Target, a lamin tail domain-containing protein from the Terrabacteria group (possibly a single domain): MEHRMANVEITQIYNNPSGRDSLDKEYIVIKNTTRDQKISMKGWIVSDMTPTGKDTHLFYFPEVVNSGFWTLDPGEVIFLMTGSGTNKFLAGTQEYPPQFHFYMQRAAFVWNNPGDTAYLRLPNGEFVHWMKVP

Starting design, a 94-residue minibinder: SAAEALREFLRDFQELVDVAEASDDPEVSGYAAALREFVEQFSGISSPRELLAFFDQIKRNIEEDFDGDDEDQRAFLRAFRKLIRSGKRLRRAL

Modelled complex:
């Protein structure tokens, strides 16, 4: 029993183990997997957890994007970039789903240690989903 | 006023960037590029509340990465604490 199906899931980790790419090419993907629930993610937390259980690189989802309250709607995805940038929402096209871009504002790679685990938590700290760093 | 508080916050942020760029400690000076990129993003932020939210993430990152191991880190952290204070004043002025 590793994890349960969740309404919001980490679906991919695009890491940079060779260190050749820029920080804006390291990111994780998070998706609303429901058919019909709009999910407010204000204050939800992403972290990098070491094999010893140390919780690092905390990122908190903000209350607003483009000066407006936001929800992650069914089928929408989040790209959480390691590097710096301005949070935004991009309407979907035939080639990609509607998506948010958020930024951890880090100066160094986060997902570059195989054996660590990416965790997604509610604001109260309750775990929602996880994915092992490849 | 909120306008005066914002001006003070942005001045303190630029000072933090300048201290980082002048540092001989590679961890501090290496961080300057990330701070410059954050400052460049200011033009895309439509409100002081969004600016403070971005700063809150930067604040967490700096608090995790630096503990004052050398004189350059301590100088950087002094500029950072000044910025924290002006950020608090800005938040109260909103």
């Amino acid at each position: 029993m590793e994890h349960r199906m969740a309404n919001v899931e980490i679906t991919q980790i695009y890491n940079n183990p060779s260190g050749r790419d820029s920080l804006d090419k390291e990111y994780i993907v998070i998706k609303n997997t429901t058919r019909d629930q709009k999910i407010s993610m204000k204050g939800w937390i992403v972290s990098d957890m070491t094999p010893t259980g140390k919780d690092t690189h905390l990122f908190y989802f903000p209350e607003v994007v483009n000066s407006g309250f936001w929800t992650l709607d069914p089928g929408e995805v989040i790209f959480l970039m390691t590097g710096s940038g301005t949070n935004k929402f991009l309407a979907g096209t035939q080639e990609y789903p509607p998506q948010f871009h958020f930024y951890m504002q880090r100066a160094a790679f986060v997902w570059n240690n195989p054996g660590d685990t990416a965790y997604l938590r509610l604001p109260n700290g309750e775990f929602v989903h996880w994915m092992k760093v490849p | 006023s909120a306008a005066e508080a914002l001006r003070e916050f942005l001045r303190d942020f630029q000072e933090l960037v300048d201290v980082a760029e002048a540092s001989d400690d590679p961890e501090v000076s290496g961080y300057a590029a990330a701070l410059r990129e954050f400052v460049e993003q200011f033009s895309g932020i439509s409100s002081p509340r969004e600016l403070l939210a971005f700063f809150d993430q930067i604040k967490r990152n700096i608090e995790e990465d630096f503990d004052g191991d050398d004189e350059d880190q301590r100088a950087f952290l002094r500029a950072f604490r000044k910025l924290i204070r002006s950020g608090k004043r800005l938040r109260r002025a909103l």

All structures and binding effects described here were computed, and none was measured.

The site consisted mostly of target loops, with Phe59 and Tyr60 in a strand. From binder helix 3, Gln57, Asn61 and Glu64 hydrogen-bonded to the target backbone, while Glu64 and Asp65 formed salt bridges with target Arg106. Binder Glu50 reached the target loop spanning Val64 to Ser67. Helix 2 lay against target Ala107 and the stretch from Ser84 to Thr86.

## Step 1: A3E, Q41N and F54I

Together, A3E, Q41N and F54I outperformed the starting design in silico and became the running best. In helix 3, Phe54 had rested against target Thr86 and Asn87, whereas the smaller, branched Ile54 met Gln105. Shortening Gln41 in helix 2 removed its hydrogen bonds to target Thr86, and position 3 in helix 1 stayed off the interface. Isoleucine may have fitted better, but no replacement was tested alone.

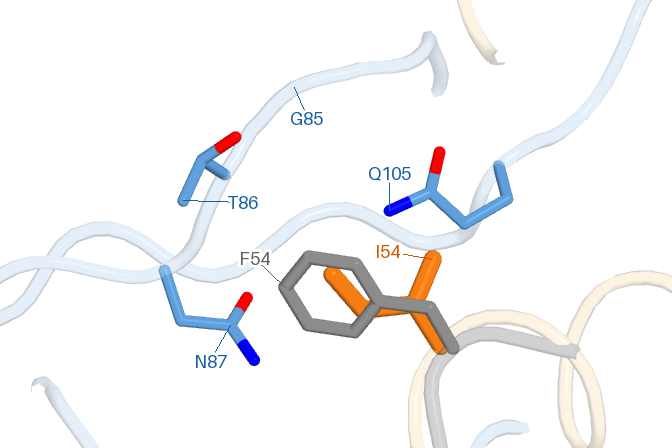
F54I is shown with the old side chain gray, the new one orange, and target Gly85, Thr86, Asn87 and Gln105 blue. Here and below, any dashes link polar atoms that lie close in one sampled model; only those that persist from model to model count as bonds in the text.

## Step 2: F38K

F38K was predicted to weaken binding and was dropped. Phe38, in helix 2, had packed against target Ser84 and Gln105; lysine kept the Gln105 contact and hydrogen-bonded to Ser84. Helix 3 gained contacts, but binder Tyr31 and Glu37 lost their packing on target Ala107 and Ser84. A long, charged side chain here may have unsettled helix 2.

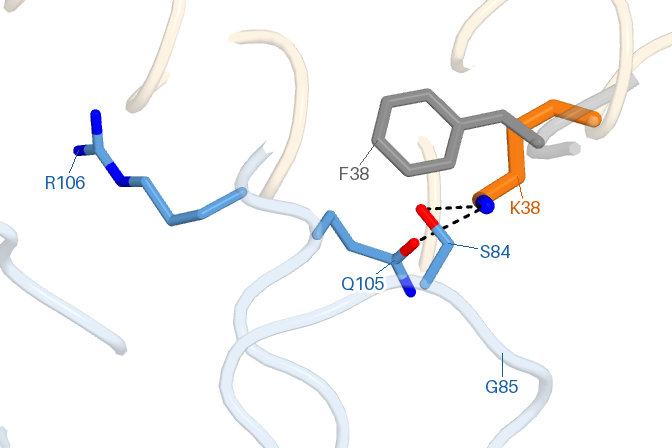
F38K is shown with target Ser84, Gly85, Gln105 and Arg106.

## Step 3: I45L

I45L left predicted binding about the same and was not kept. Both isomers rested on target Thr86 from a binder loop, suggesting that branching mattered little. Binder Glu50 gained packing against target Asn66 without evident benefit.

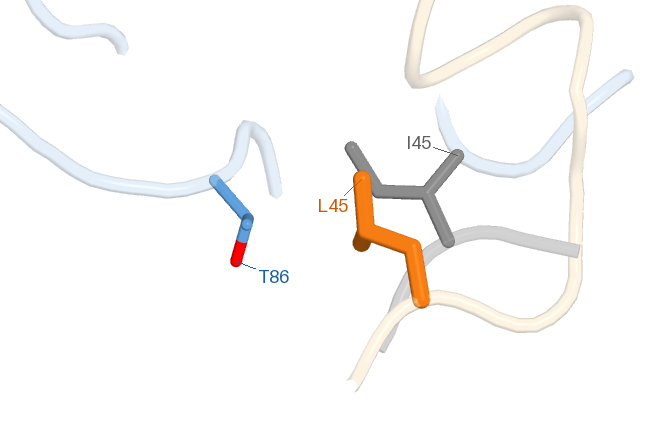
I45L is shown beside target Thr86.

## Step 4: Y31W

The predicted effect of Y31W was neutral, so the running best stood. Either aromatic ring at this helix 2 position covered the small hydrophobic side chain of target Ala107, and the larger one found no new partner.

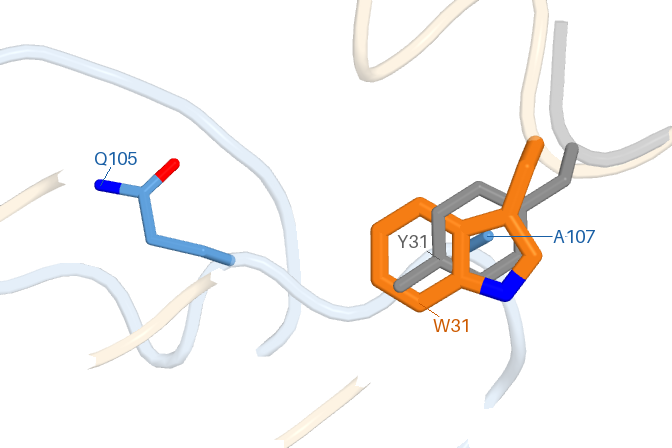
Y31W is shown with target Gln105 and Ala107.

## Step 5: E37Q

E37Q roughly matched the running best in silico and was set aside. Glutamine preserved this helix 2 position's packing against target Ser84 but lost the hydrogen bond, so neither that bond nor the charge appeared essential.

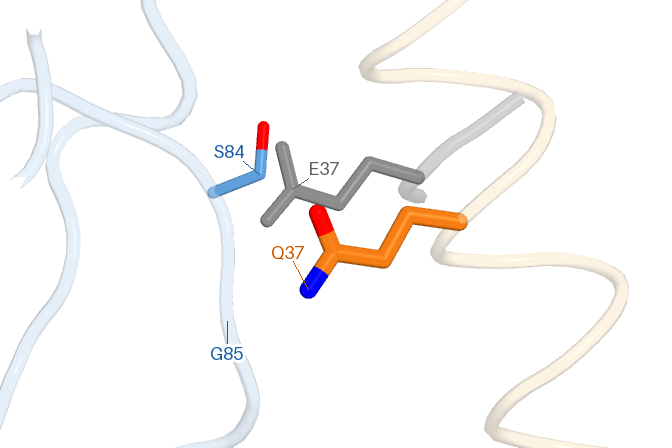
E37Q is shown near target Ser84 and Gly85.

## Step 6: S47D

S47D was predicted to strengthen binding and was carried forward. This binder loop residue touched target Ser67 before and after, while binder Glu50 gained packing on target Asn66. Aspartate may have steadied the start of helix 3, as it often does at helix ends. The new contact alone was a weak explanation, having also appeared in step 3.

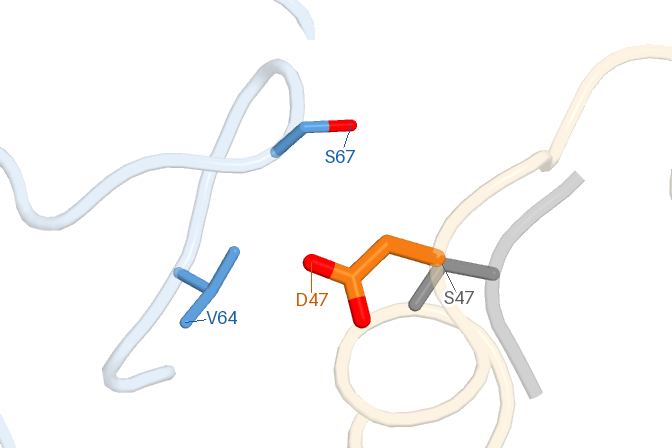
S47D is shown with target Val64 and Ser67.

## Step 7: R36K, N41D and E50D

Combining R36K, N41D and E50D made little predicted difference, and none was kept. The shorter Asp50 lost packing on target Val64 and Val65 and the bond to the Asn66 backbone, but still touched Asn66 and hydrogen-bonded to Ser67, which may have sufficed. In helix 2, position 36 stayed off the interface and position 41 only grazed it.

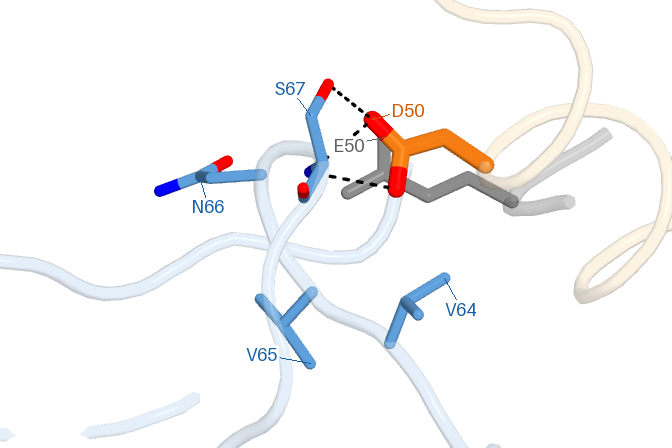
E50D is shown with target Val64, Val65, Asn66 and Ser67.

## Step 8: E50T

E50T underperformed in silico and was rejected. Glu50 had lain along target Val64, Val65 and Asn66 and hydrogen-bonded to the backbone of Asn66 and Ser67. Threonine merely brushed target Ser67 and Thr86. It probably lacked the reach to hold this loop, and its branched shape also tends to suit helices poorly.

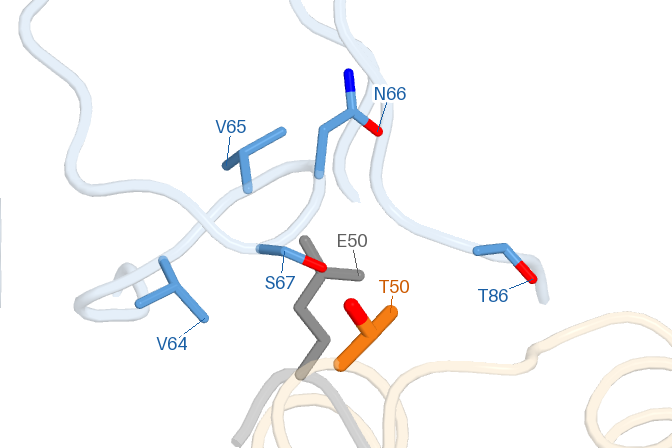
E50T is shown with target Val64 through Ser67 and Thr86.

## Step 9: Y31W

Y31W, tried on the design now carrying Asp47, had a positive predicted effect and joined the running best. Tryptophan sat on target Ala107 just as tyrosine had. Its broader ring may have buried more surface, but the contacts did not explain the difference from step 4.

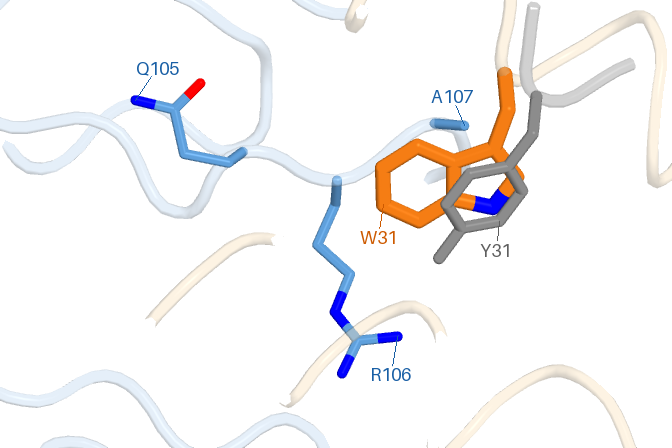
Y31W is shown with target Gln105, Arg106 and Ala107.

## Step 10: F38S

F38S outperformed the running best in silico and was retained. By then Phe38 had no lasting target contact, and serine only skimmed target Ser84 and Gln105. Binder Ala34 gained packing on target Ala107, although binder Ser46 lost its bond to target Ser67 and Glu50 its contact with Val65. Unlike lysine, a small residue may have let helix 2 settle against the target.

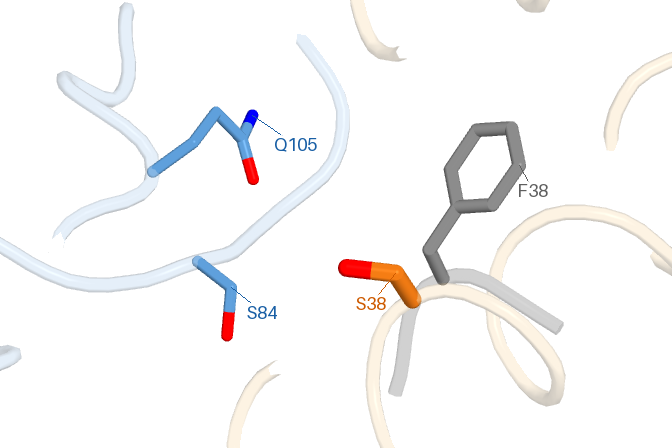
F38S is shown with target Ser84 and Gln105.

## Step 11: D24G

Predicted binding was essentially unchanged by D24G, which was not adopted. Neither aspartate nor the more flexible glycine engaged the target from this binder loop.

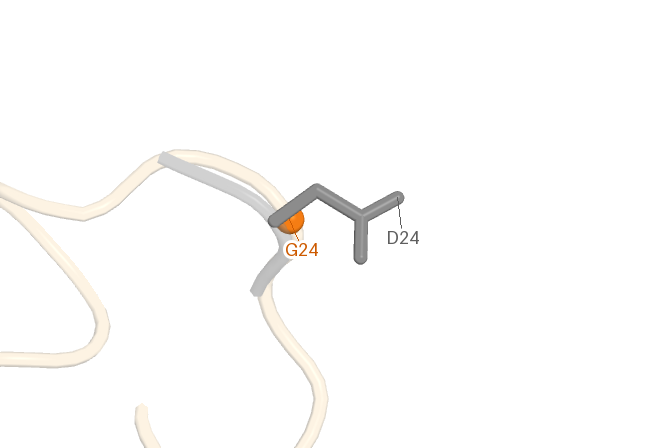
D24G is shown with no target residue close enough to draw.

## Step 12: D24G, R36K and D67K

D24G, R36K and D67K together were neutral in silico and were left behind. Binder loop positions 24 and 67 and helix 2 position 36 had no stable target contact before or after, which may explain why a more positive charge mattered little.

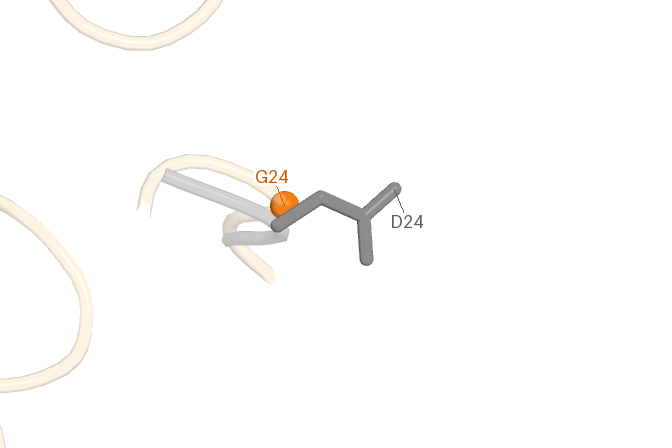
D24G is shown without target residues, none being near enough.

## Step 13: E37K, S38T and E50A

The set E37K, S38T and E50A had no clear predicted effect and was not kept. Ala50 gave up the hydrogen bonds to the backbone of target Asn66 and Ser67, and binder Asp47 lost contact with Ser67. Lys37 added a salt bridge to target Asp24 and a bond to the Ser84 backbone, while Thr38 remained marginal. Binder Gly44, Arg49 and Ala53 gained contacts with target Asn66, Phe69 and Pro62, respectively. These gains may have offset the loss of glutamate.

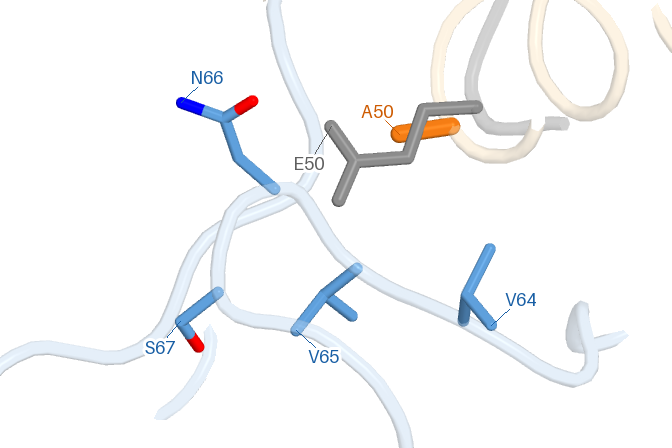
E50A is shown with target Val64 through Ser67.

## Step 14: E37K

On its own, E37K performed about like the running best in silico, so Glu37 stayed. Lysine kept the packing on target Ser84, bonded to its backbone and again paired with target Asp24. The cost of shedding water and ordering a flexible side chain may have cancelled those gains.

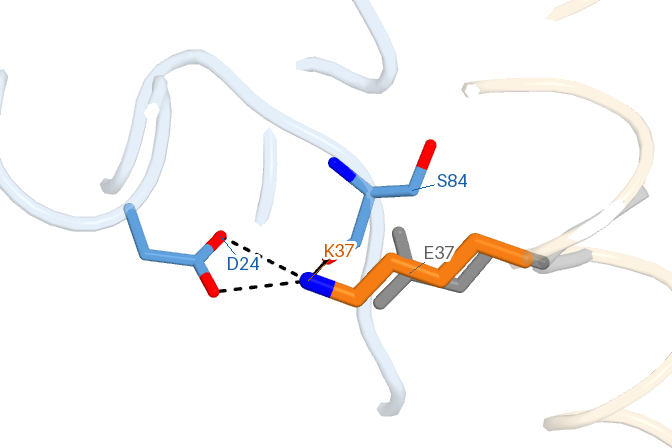
E37K is shown with target Asp24 and Ser84.

## Step 15: A33I, S38T and D47L

A33I, S38T and D47L were together predicted to weaken binding greatly and were discarded. The contacts did not explain this: position 33 in helix 2 stayed off the interface, Thr38 grazed target Ser84 and Gln105, and Leu47 still touched target Ser67. Leucine may have removed polar support for the binder loop, or two branched residues may have strained helix 2, but neither cause was isolated.

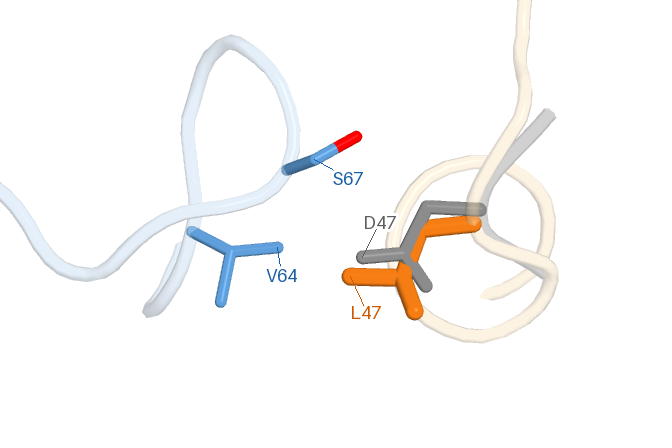
D47L is shown with target Val64 and Ser67.

## Step 16: E15A

E15A produced no appreciable change in predicted binding and was not retained. This helix 1 position lay outside the interface with either side chain.

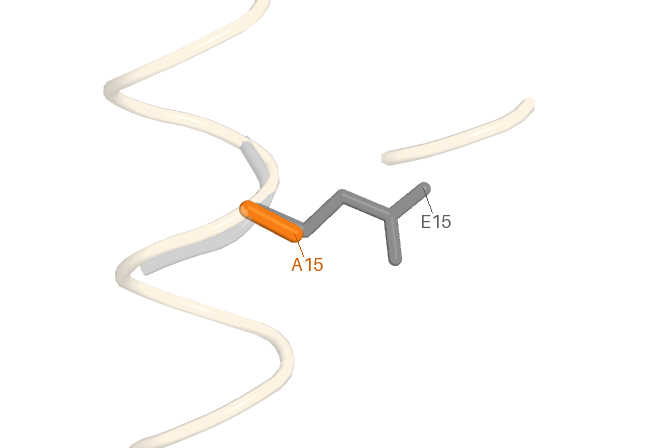
E15A is shown with no target residue within drawing range.

## Step 17: I45L

Retested on the running best, I45L was again neutral in silico and was not adopted. Leucine kept the contact with target Thr86. Binder Asn41 gained packing on target Gly85 and Thr86, and Ile54 on Thr86, without evident advantage.

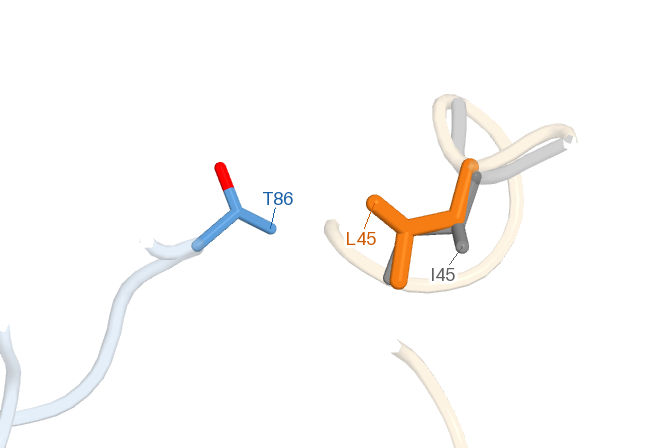
I45L is shown next to target Thr86.

## The final design and the target's preferences

The overall best was the design from step 10: SAEEALREFLRDFQELVDVAEASDDPEVSGWAAALRESVENFSGISDPRELLAIFDQIKRNIEEDFDGDDEDQRAFLRAFRKLIRSGKRLRRAL

It carried A3E, Y31W, F38S, Q41N, S47D and F54I, far outperformed the start in silico, and had a confidently predicted interface.

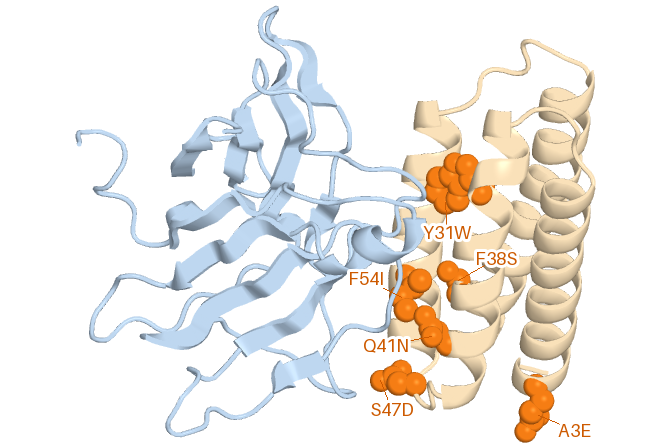
The final complex is shown with the target pale blue, the binder pale orange and the side chains that differ from the start as orange spheres.

The predictions favored a binder built around a polar face on helix 3. Gln57 bonded to the backbone of target Leu58 and Tyr60, Asn61 to that of Met104 and Gln105, and Glu64 to that of His57. The acidic Glu64 and Asp65 paired with target Arg106, while binder Ile54 and Ile58 packed against target Gln105 and Arg60 against Tyr60. Of these binder positions only 54 was varied, so the others' importance was inferred from contacts.

Around that face, the predictions favored a large aromatic at binder position 31 over target Ala107, with tryptophan helping only in the later background. They also favored a small serine at 38, aspartate at 47, and a carboxylate at 50 able to reach the target's Asn66–Ser67 backbone. Position 37 tolerated acid, amide or base, and position 45 accepted isoleucine or leucine.

The replacements to avoid were lysine at 38, threonine at 50, and the combination of A33I, S38T and D47L. Steps confined to positions outside the interface brought no predicted gain, nor did an added salt bridge to target Asp24.